User: What is the target, and where does the binder sit on it?

Target: MGGICRPPSAVGVLRHLVQEAGLQDHIKIDCAATHDYHIGEPPDGRAQFVSRKHGYDISDIRTRLITLEDIKEFDLILAMSWETLSFLQQMAPRKEYHKLMLLMRYANDYEEATVPDPYYGGVDAFFKMLDYLEDACQGMFEVISKRVTQYQPLSSS

Starting nanobody: QVQLVESGGGLVQAGGSLRLSCAASGRDYSVRFYGWFRQAQGKEREFVATIKRYSGRTYYTNSVKGRFTISRDDATNTVYLQMNSLKPEDTAIYYCAAVTKLLRGLRLEPEDVSYWGQGTQVTVSS

Here is the predicted structure of the unmutated complex.
Amino acid sequence: MGGICRPPSAVGVLRHLVQEAGLQDHIKIDCAATHDYHIGEPPDGRAQFVSRKHGYDISDIRTRLITLEDIKEFDLILAMSWETLSFLQQMAPRKEYHKLMLLMRYANDYEEATVPDPYYGGVDAFFKMLDYLEDACQGMFEVISKRVTQYQPLSSS
Amino acid sequence: QVQLVESGGGLVQAGGSLRLSCAASGRDYSVRFYGWFRQAQGKEREFVATIKRYSGRTYYTNSVKGRFTISRDDATNTVYLQMNSLKPEDTAIYYCAAVTKLLRGLRLEPEDVSYWGQGTQVTVSS
């Protein structure tokens, strides 16, 4: 909703995967919100807590709004809910639609199409959220790491 | 910190069944996988089965597929290994394992394990 729970947690996971593979100079990771309710805010304290327990530090992330420039600049734009995907599709030019998809399409363990919102749950809900994100991010990273390692000097991304 | 205590081992005739339990004391929310390894006399410790803590997804070494079932009860923080159709080749010390690392696959290696149990002996007689 306001980008303080699920998006920064996903950045934490992806940063870890990229760093472990030594690909930090080849892959740019960021997150943004579709609504301005939490602009400039750090991640939810519960999301920070569970991220730290799994080895991720997301305390540096601040919520920002998504822009059309983001859609042009990034190769993939991943939504964690149907509502967010719908918003992006209404915002984006048709030529950019191929970039827009649900993050959970890359998941192997979980069949759900969206990441559960932990906001009204306890600590266990935040650990469950992170497990979904780890599953999907690992699947996604397999795809993007293959593309990056096959990169030739004559092409971008 | 997590302590793992196995139980349920013993002597059983070939074709029989045993159920191993692994009680995990001290909740460590950073544990991502629980598993079982075994070590026969004079051999290296080998992987048996894995369960992912939150998703419940399982994986088995080929020699136990269809005969062994790993499961976990979150309320009691206990991991089980149901062993059916036991063979003399299954004779070993069985170790419970907990892993805190994020791993690509479900097959665990001994070097990935963060916490080991003390082991419980399983002996299968012909």
């Amino acid at each position: 909703m306001g980008g303080i729970c699920r998006p920064p947690s996903a950045v934490g996971v992806l940063r870890h995967l990229v760093q472990e593979a030594g690909l930090q100079d080849h892959i740019k990771i960021d997150c943004a919100a579709t609504h301005d309710y939490h602009i400039g805010e750090p991640p939810d304290g519960r999301a920070q807590f569970v991220s730290r327990k799994h080895g991720y530090d997301i305390s540096d992330i601040r919520t920002r709004l998504i822009t059309l420039e983001d859609i042009k600049e990034f190769d993939l734009i991943l939504a964690m809910s149907w509502e967010t995907l719908s918003f992006l599709q209404q915002m984006a030019p048709r030529k950019e639609y191929h970039k827009l998809m649900l993050l959970m399409r890359y998941a192997n363990d979980y069949e759900e199409a969206t990441v559960p919102d932990p906001y009204y749950g306890g600590v266990d809900a935040f650990f469950k959220m992170l497990d979904y994100l780890e599953d999907a991010c690992q699947g996604m990273f397999e795809v993007i790491s293959k593309r990056v390692t096959q990169y030739q000097p004559l092409s971008s991304s | 910190q997590v302590q793992l205590v196995e139980s349920g081992g013993g002597l059983v005739q070939a074709g029989g069944s045993l159920r191993l339990s692994c009680a995990a004391s001290g909740r460590d929310y950073s544990v991502r996988f629980y598993g079982w390894f075994r070590q026969a006399q004079g051999k290296e410790r080998e992987f048996v089965a894995t369960i992912k803590r939150y998703s419940g997804r399982t994986y088995y070494t080929n020699s136990v597929k269809g005969r062994f079932t790993i499961s976990r009860d979150d309320a009691t923080n206990t991991v089980y290994l149901q062993m059916n159709s036991l063979k003399p080749e299954d004779t070993a010390i069985y170790y419970c394992a907990a892993v805190t690392k994020l791993l690509r696959g479900l097959r665990l290696e001994p070097e990935d394990v963060s916490y080991w149990g003390q082991g419980t002996q399983v002996t299968v007689s012909s």

Expert: The target is a protein-tyrosine-phosphatase from Pelistega ratti. The site spans helical residues, including H54, F127, D131, E134 and Q138, and a loop bearing D109 and Y110. The nanobody's CDR1 lies near target H54, CDR2 reaches that loop and D131, and CDR3 meets Q138. Numbering runs sequentially along each chain, not by an antibody scheme.

Every structure and outcome here is computed, and none is measured. Each design makes replacements in the nanobody and is compared with the incumbent, the leading sequence at that point.

User: What does Y29F do?

Expert: The modelled interface is essentially unchanged, so the starting sequence remains the incumbent. Either ring at this CDR1 position rests against target F127 while the backbone hydrogen-bonds to target H54. The tyrosine hydroxyl seems dispensable here.

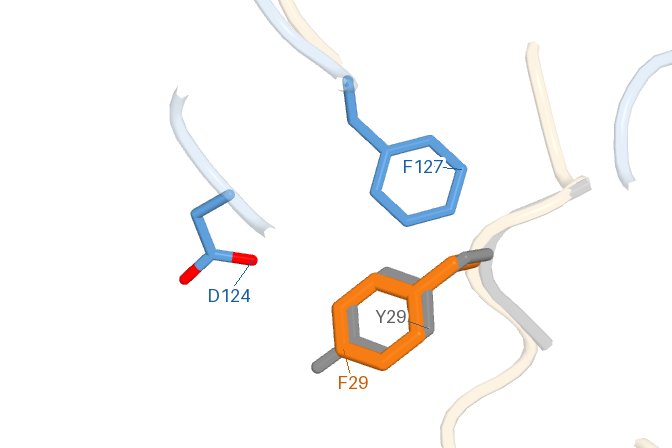
Y29F near target D124 and F127, with the old side chain gray, the new one orange and target residues blue. Throughout, dashed lines are the polar contacts of just the one model drawn; the text goes by what most predictions agree on, which may be fewer bonds.

User: And Y54H?

Expert: It is expected to hurt, and is dropped. In CDR2, Y54 lies against target F127 and D131, and its backbone hydrogen-bonds to target K128. Histidine keeps only the D131 contact, perhaps because its smaller, more polar ring cannot cover the same surface.

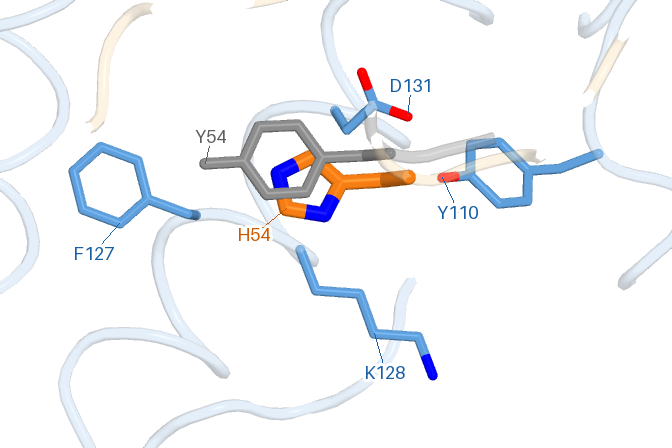
Y54H beside target Y110, F127, K128 and D131.

User: How does Y29D fare?

Expert: The modelled interface improves, and this design becomes the incumbent. Aspartate retains the contact with target F127 and the backbone bond to target H54, and also touches target K53. A negative side chain plausibly suits that lysine's surroundings. The gain comes even though binder R27 now sits near K53, pairing two positive charges.

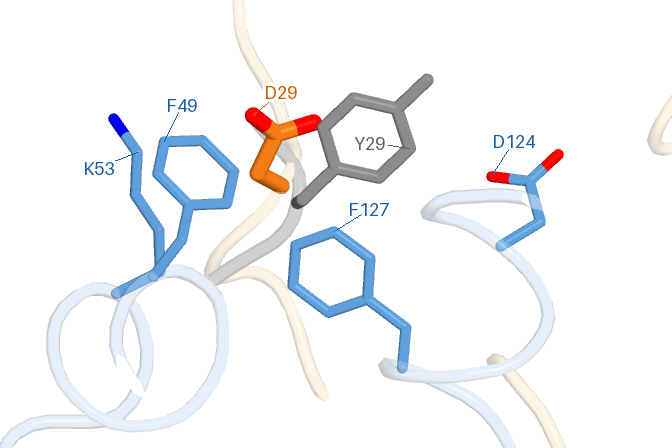
Y29D with target F49, K53, D124 and F127.

User: What about S30R+R32T+Y54W?

Expert: The modelled interface deteriorates sharply, with no reliable placement of the nanobody. In CDR1, S30 only grazes target K53 and H54, but R32 hydrogen-bonds to target H54 and Y56 and forms a salt bridge with target E134. Threonine lacks that reach and charge, and tryptophan may crowd Y54's space. The replacements' separate effects are unknown.

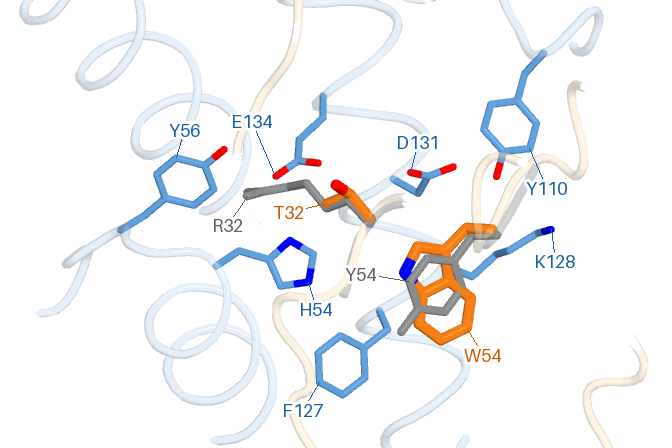
Y54W and R32T laid onto the earlier pose, among target H54, Y56, Y110, F127, K128, D131 and E134.

User: What happens with D29N+S55F+R104Y?

Expert: This is expected to hurt badly, and no dependable pose emerges. The design removes D29's charge beside target K53 and the means for R104, in CDR3, to pair with target E142. It also puts a large ring in CDR2 where little S55 nestles against target Y110. Any of these could contribute.

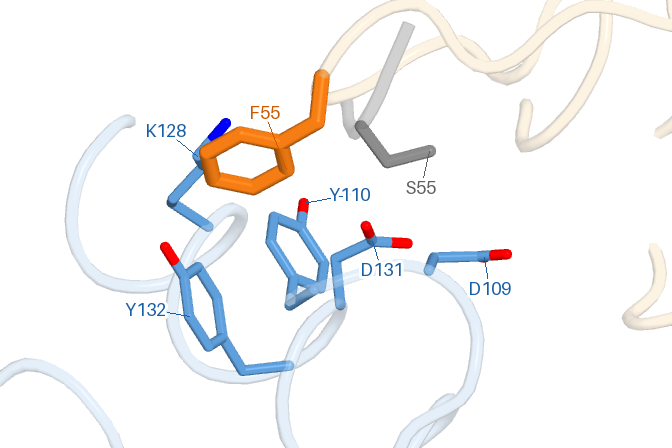
S55F laid onto the earlier pose, near target D109, Y110, K128, D131 and Y132.

User: And S30G+Y54F+L102P?

Expert: The modelled interface deteriorates greatly, leaving the nanobody's position uncertain. L102 in CDR3 ordinarily leans on target E134 and Q138. Proline could distort that loop, glycine could loosen CDR1, and position 54 loses its hydroxyl, but the damage cannot be assigned to one replacement.

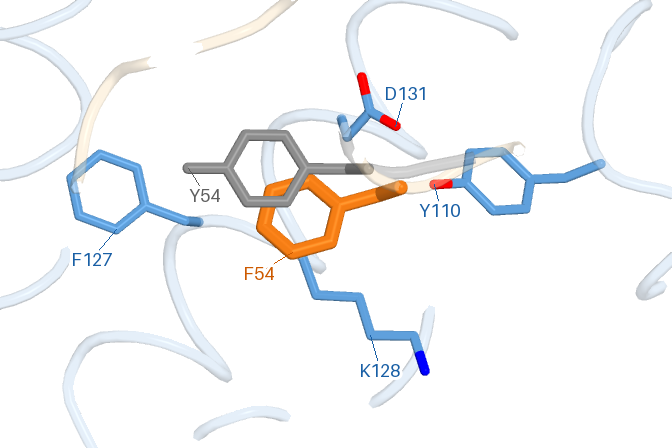
Y54F with target Y110, F127, K128 and D131.

User: How about S30G+Y54F+S55G?

Expert: Here too the modelled interface deteriorates severely, with no trustworthy pose, so this set is costly even with L102 intact. S55 hydrogen-bonds to target Y110 through its backbone. Glycine could do that in principle, but its flexibility may unsettle a loop already altered at position 54.

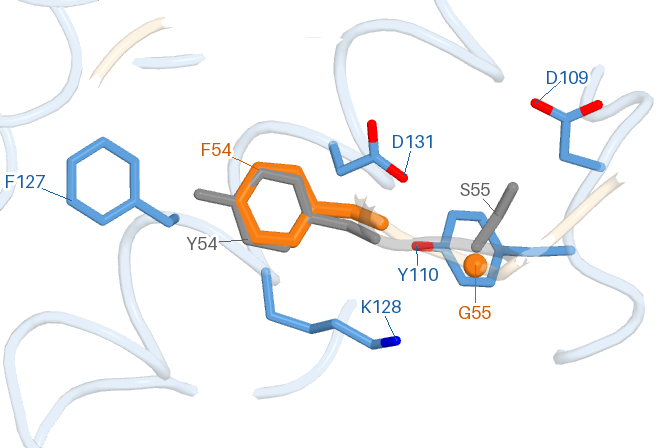
Y54F and S55G laid onto the earlier pose, by target D109, Y110, F127, K128 and D131.

User: What does S55E do alone?

Expert: It is expected to hurt a great deal. Serine's contact with target Y110 gives way to a complex that cannot be placed reliably. Glutamate is longer and brings negative charge toward target D109 and D131, so crowding and repulsion are both plausible causes.

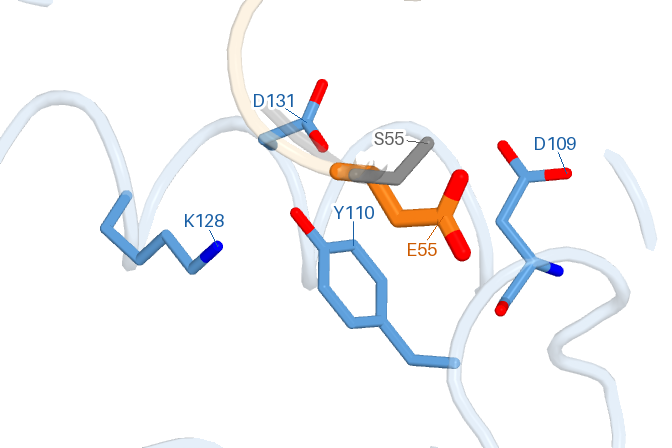
S55E laid onto the earlier pose, near target D109, Y110, K128 and D131.

User: And Y54F by itself?

Expert: The modelled interface deteriorates, though less than with either combination containing it. Phenylalanine still touches target F127 and D131, but the backbone bond to target K128 disappears. Binder R27 also moves away from target K53, without rescuing the design. Since only a hydroxyl is removed, that group may help seat the loop.

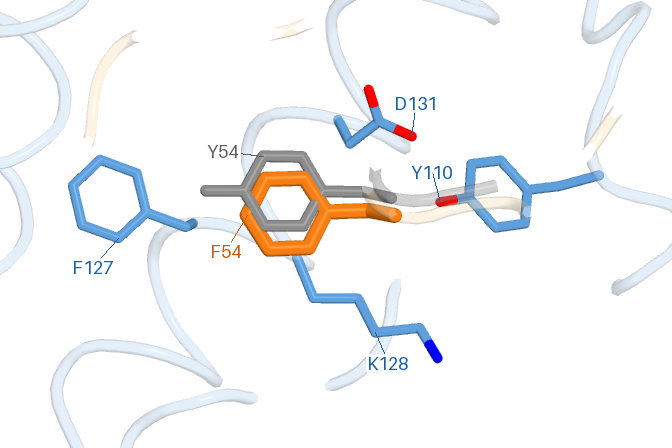
Y54F beside target Y110, F127, K128 and D131.

User: What comes of S55A+R57N+L102F?

Expert: The modelled interface deteriorates drastically, and no credible pose remains. In the incumbent, R57 of CDR2 forms a salt bridge with target D109 and hydrogen-bonds to the backbone of target N108. Asparagine is short and neutral, which probably suits that acidic spot less. Trimming S55 beside target Y110 or enlarging L102 beside target Q138 may also matter.

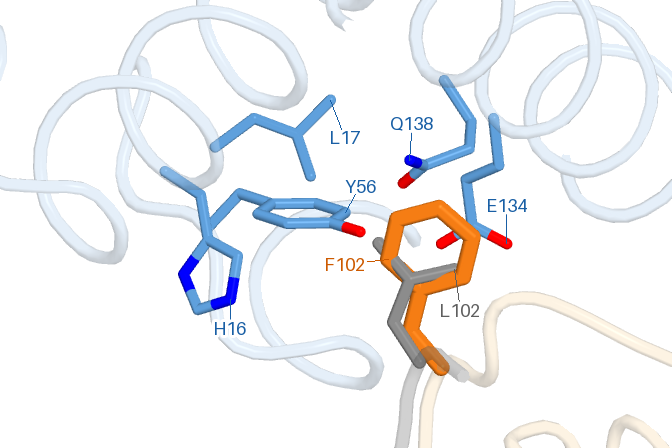
L102F among target H16, L17, Y56, E134 and Q138.

User: What about Y54D+R57D+R104Y?

Expert: This design is expected to hurt heavily, and its docking is unresolved. Aspartates replace the ring beside target D131 and the arginine paired with target D109, while the charge facing target E142 is removed. Repulsion from an acidic surface is a reasonable inference, though no replacement is isolated.

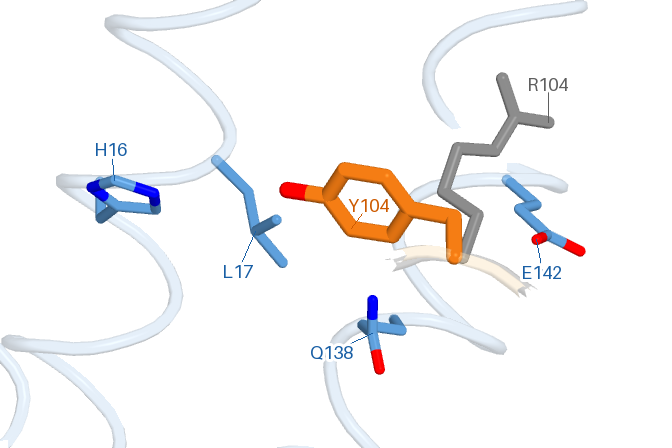
R104Y laid onto the earlier pose, near target H16, L17, Q138 and E142.

User: How does L103G fare?

Expert: The modelled interface deteriorates steeply. This CDR3 position keeps its backbone hydrogen bond to target Q138, but binder R104 loses its salt bridge to target E142, and binder R27 leaves target K53. Those changes hardly explain so large a drop. Leucine may support the loop's shape in a way flexible glycine cannot.

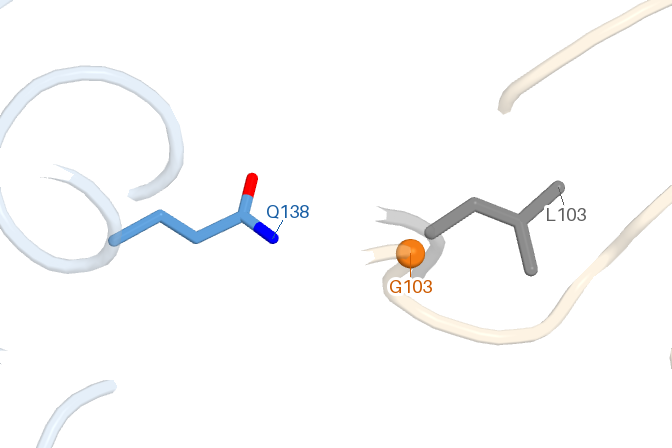
L103G next to target Q138.

User: And R27D+F33R+G105N?

Expert: The combination is expected to help, and it becomes the incumbent, carrying Y29D with it. At CDR1 position 27, a like-charge encounter with target K53 turns into a salt bridge. Neither position 33 in CDR1 nor 105 in CDR3 touches the target consistently, before or after. Binder S55 gains contact with target D109, while R104's bridge to target E142 is lost. The charge reversal is the most visible explanation, but the other replacements could act through loop shape.

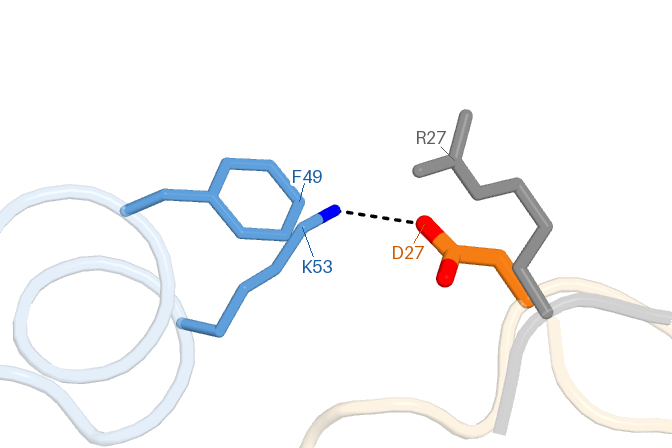
R27D with target F49 and K53.

User: What does D29E+R32K+R57H do?

Expert: The modelled interface deteriorates by a wide margin. E29 still touches target F127, but loses target K53 and H54 and approaches the like charge of target D124. K32 keeps the salt bridge to target E134 and a hydrogen bond to H54, yet misses target Y56 and H54's backbone. H57 hydrogen-bonds to target D109 without a salt bridge. Together they suggest that side-chain length and shape matter alongside charge.

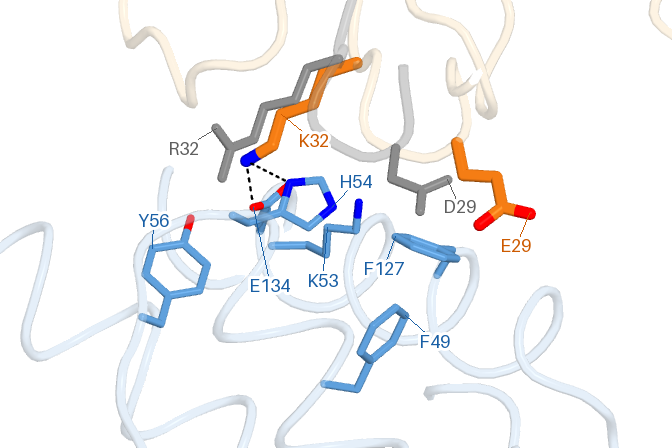
R32K and D29E among target F49, K53, H54, Y56, F127 and E134.

User: What about S55Y?

Expert: It is expected to hurt considerably. Tyrosine leaves serine's place against target D109 and Y110 for target K128 and D131, and the nanobody shifts. Binder K52 gains a salt bridge to D131, and binder Y54 reaches target K53 and H54. However, binder D27 and D29 both lose K53, and D29 loses its backbone bond to H54. The ring seems too large for the original arrangement.

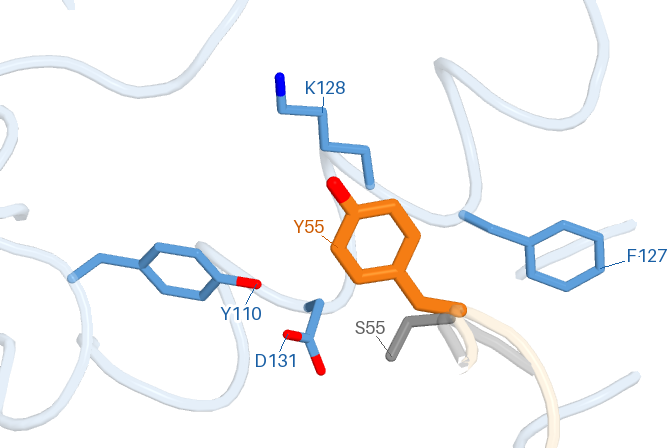
S55Y with the old binder laid onto the new pose, near target Y110, F127, K128 and D131.

User: And D29N+R32K+R57F?

Expert: The modelled interface deteriorates markedly, with no convincing placement. The design neutralizes the residues facing target K53 and D109 at positions 29 and 57. It also removes R32's branched, hydrogen-bonding tip from between target H54, Y56 and E134. Their individual costs cannot be separated.

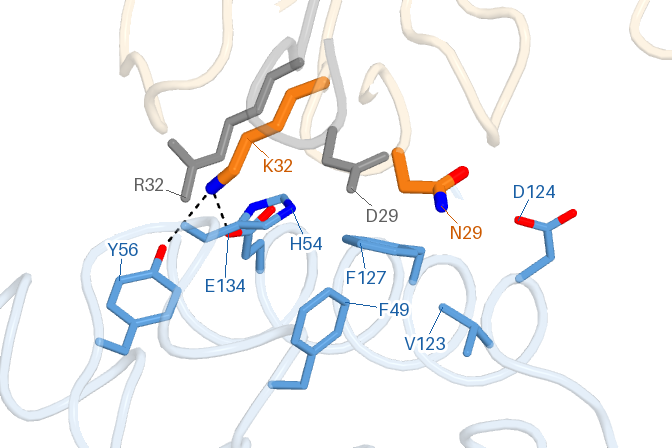
R32K and D29N with target F49, H54, Y56, V123, D124, F127 and E134.

User: What does Y54F do in the current incumbent?

Expert: Here it is expected to hurt severely, and the pose becomes unreliable. This incumbent's Y54 touches target F127 and D131 but already lacks the bond to target K128, so losing that bond cannot be the general explanation. The hydroxyl appears to matter, although the contacts do not show why.

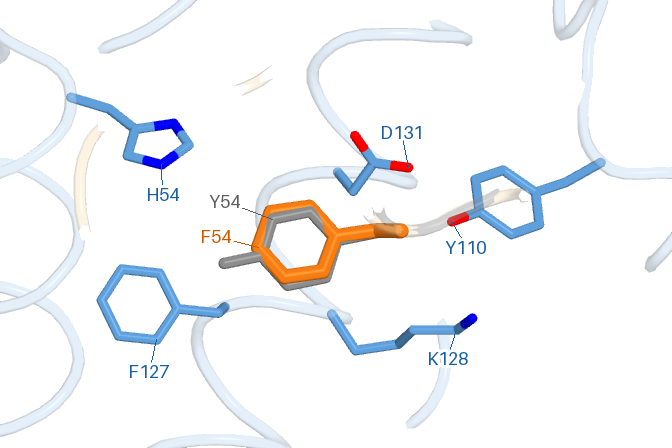
Y54F laid onto the earlier pose, by target H54, Y110, F127, K128 and D131.

User: How about D27Y+K52R+Y54F?

Expert: The modelled interface deteriorates substantially. Y27 gives up the salt bridge to target K53 and finds no lasting partner. In CDR2, R52 keeps lysine's bridge to target D109 and adds one to target D131, while F54 retains only target F127. The backbone bonds from binder D29 to target H54 and binder S55 to target Y110 also vanish. The added salt bridge apparently cannot offset these losses.

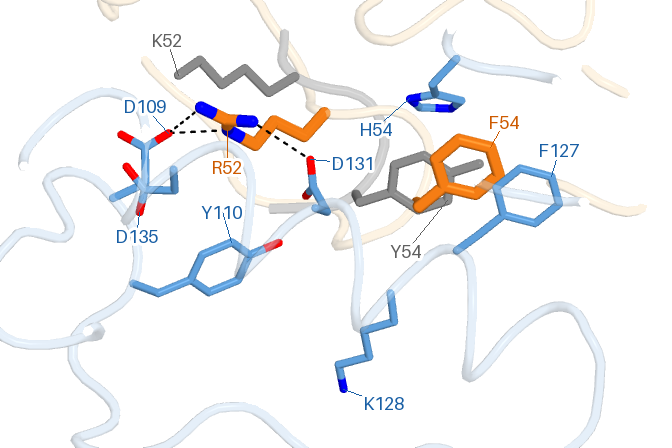
Y54F and K52R among target H54, D109, Y110, F127, K128, D131 and D135.

User: Which design comes out best overall?

Expert: The one carrying R27D+Y29D+F33R+G105N. Its modelled interface improves greatly over the start, though the predicted complex is only moderately confident.

Its sequence: QVQLVESGGGLVQAGGSLRLSCAASGDDDSVRRYGWFRQAQGKEREFVATIKRYSGRTYYTNSVKGRFTISRDDATNTVYLQMNSLKPEDTAIYYCAAVTKLLRNLRLEPEDVSYWGQGTQVTVSS

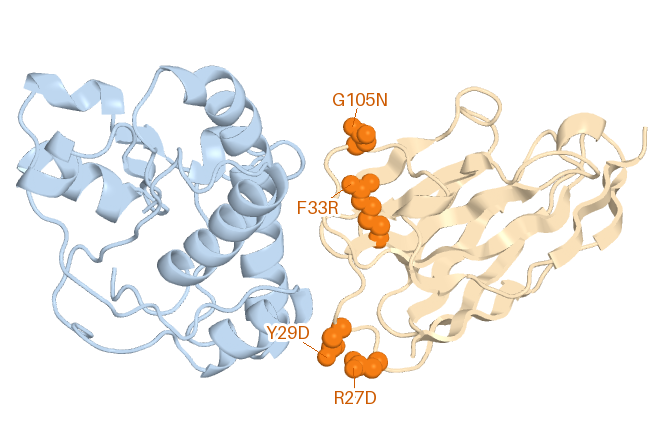
The whole final complex, with the target pale blue, the binder pale orange and side chains that differ from the start as orange spheres.

User: What does this target want from a binder?

Expert: The predictions favor charges matched to each patch. Target K53 suits short acidic side chains at binder positions 27 and 29, with the evidence clearest for D29, which is tested alone. Target D109 is met by binder K52 and R57, while binder R32 links target H54, Y56 and E134. These positive residues carry much of the modelled interface, though they are only replaced in combinations.

Elsewhere, the predictions favor tyrosine at binder position 54 against target F127 and D131, and a small serine at 55 against target Y110. In CDR3, they favor keeping L102 and L103 by target Q138, whereas the salt bridge to target E142 appears expendable.

They argue against histidine or phenylalanine at binder position 54, bulky or acidic side chains at 55, glycine at 103, and combinations that strip positive charge from the residues facing the target's acidic patches.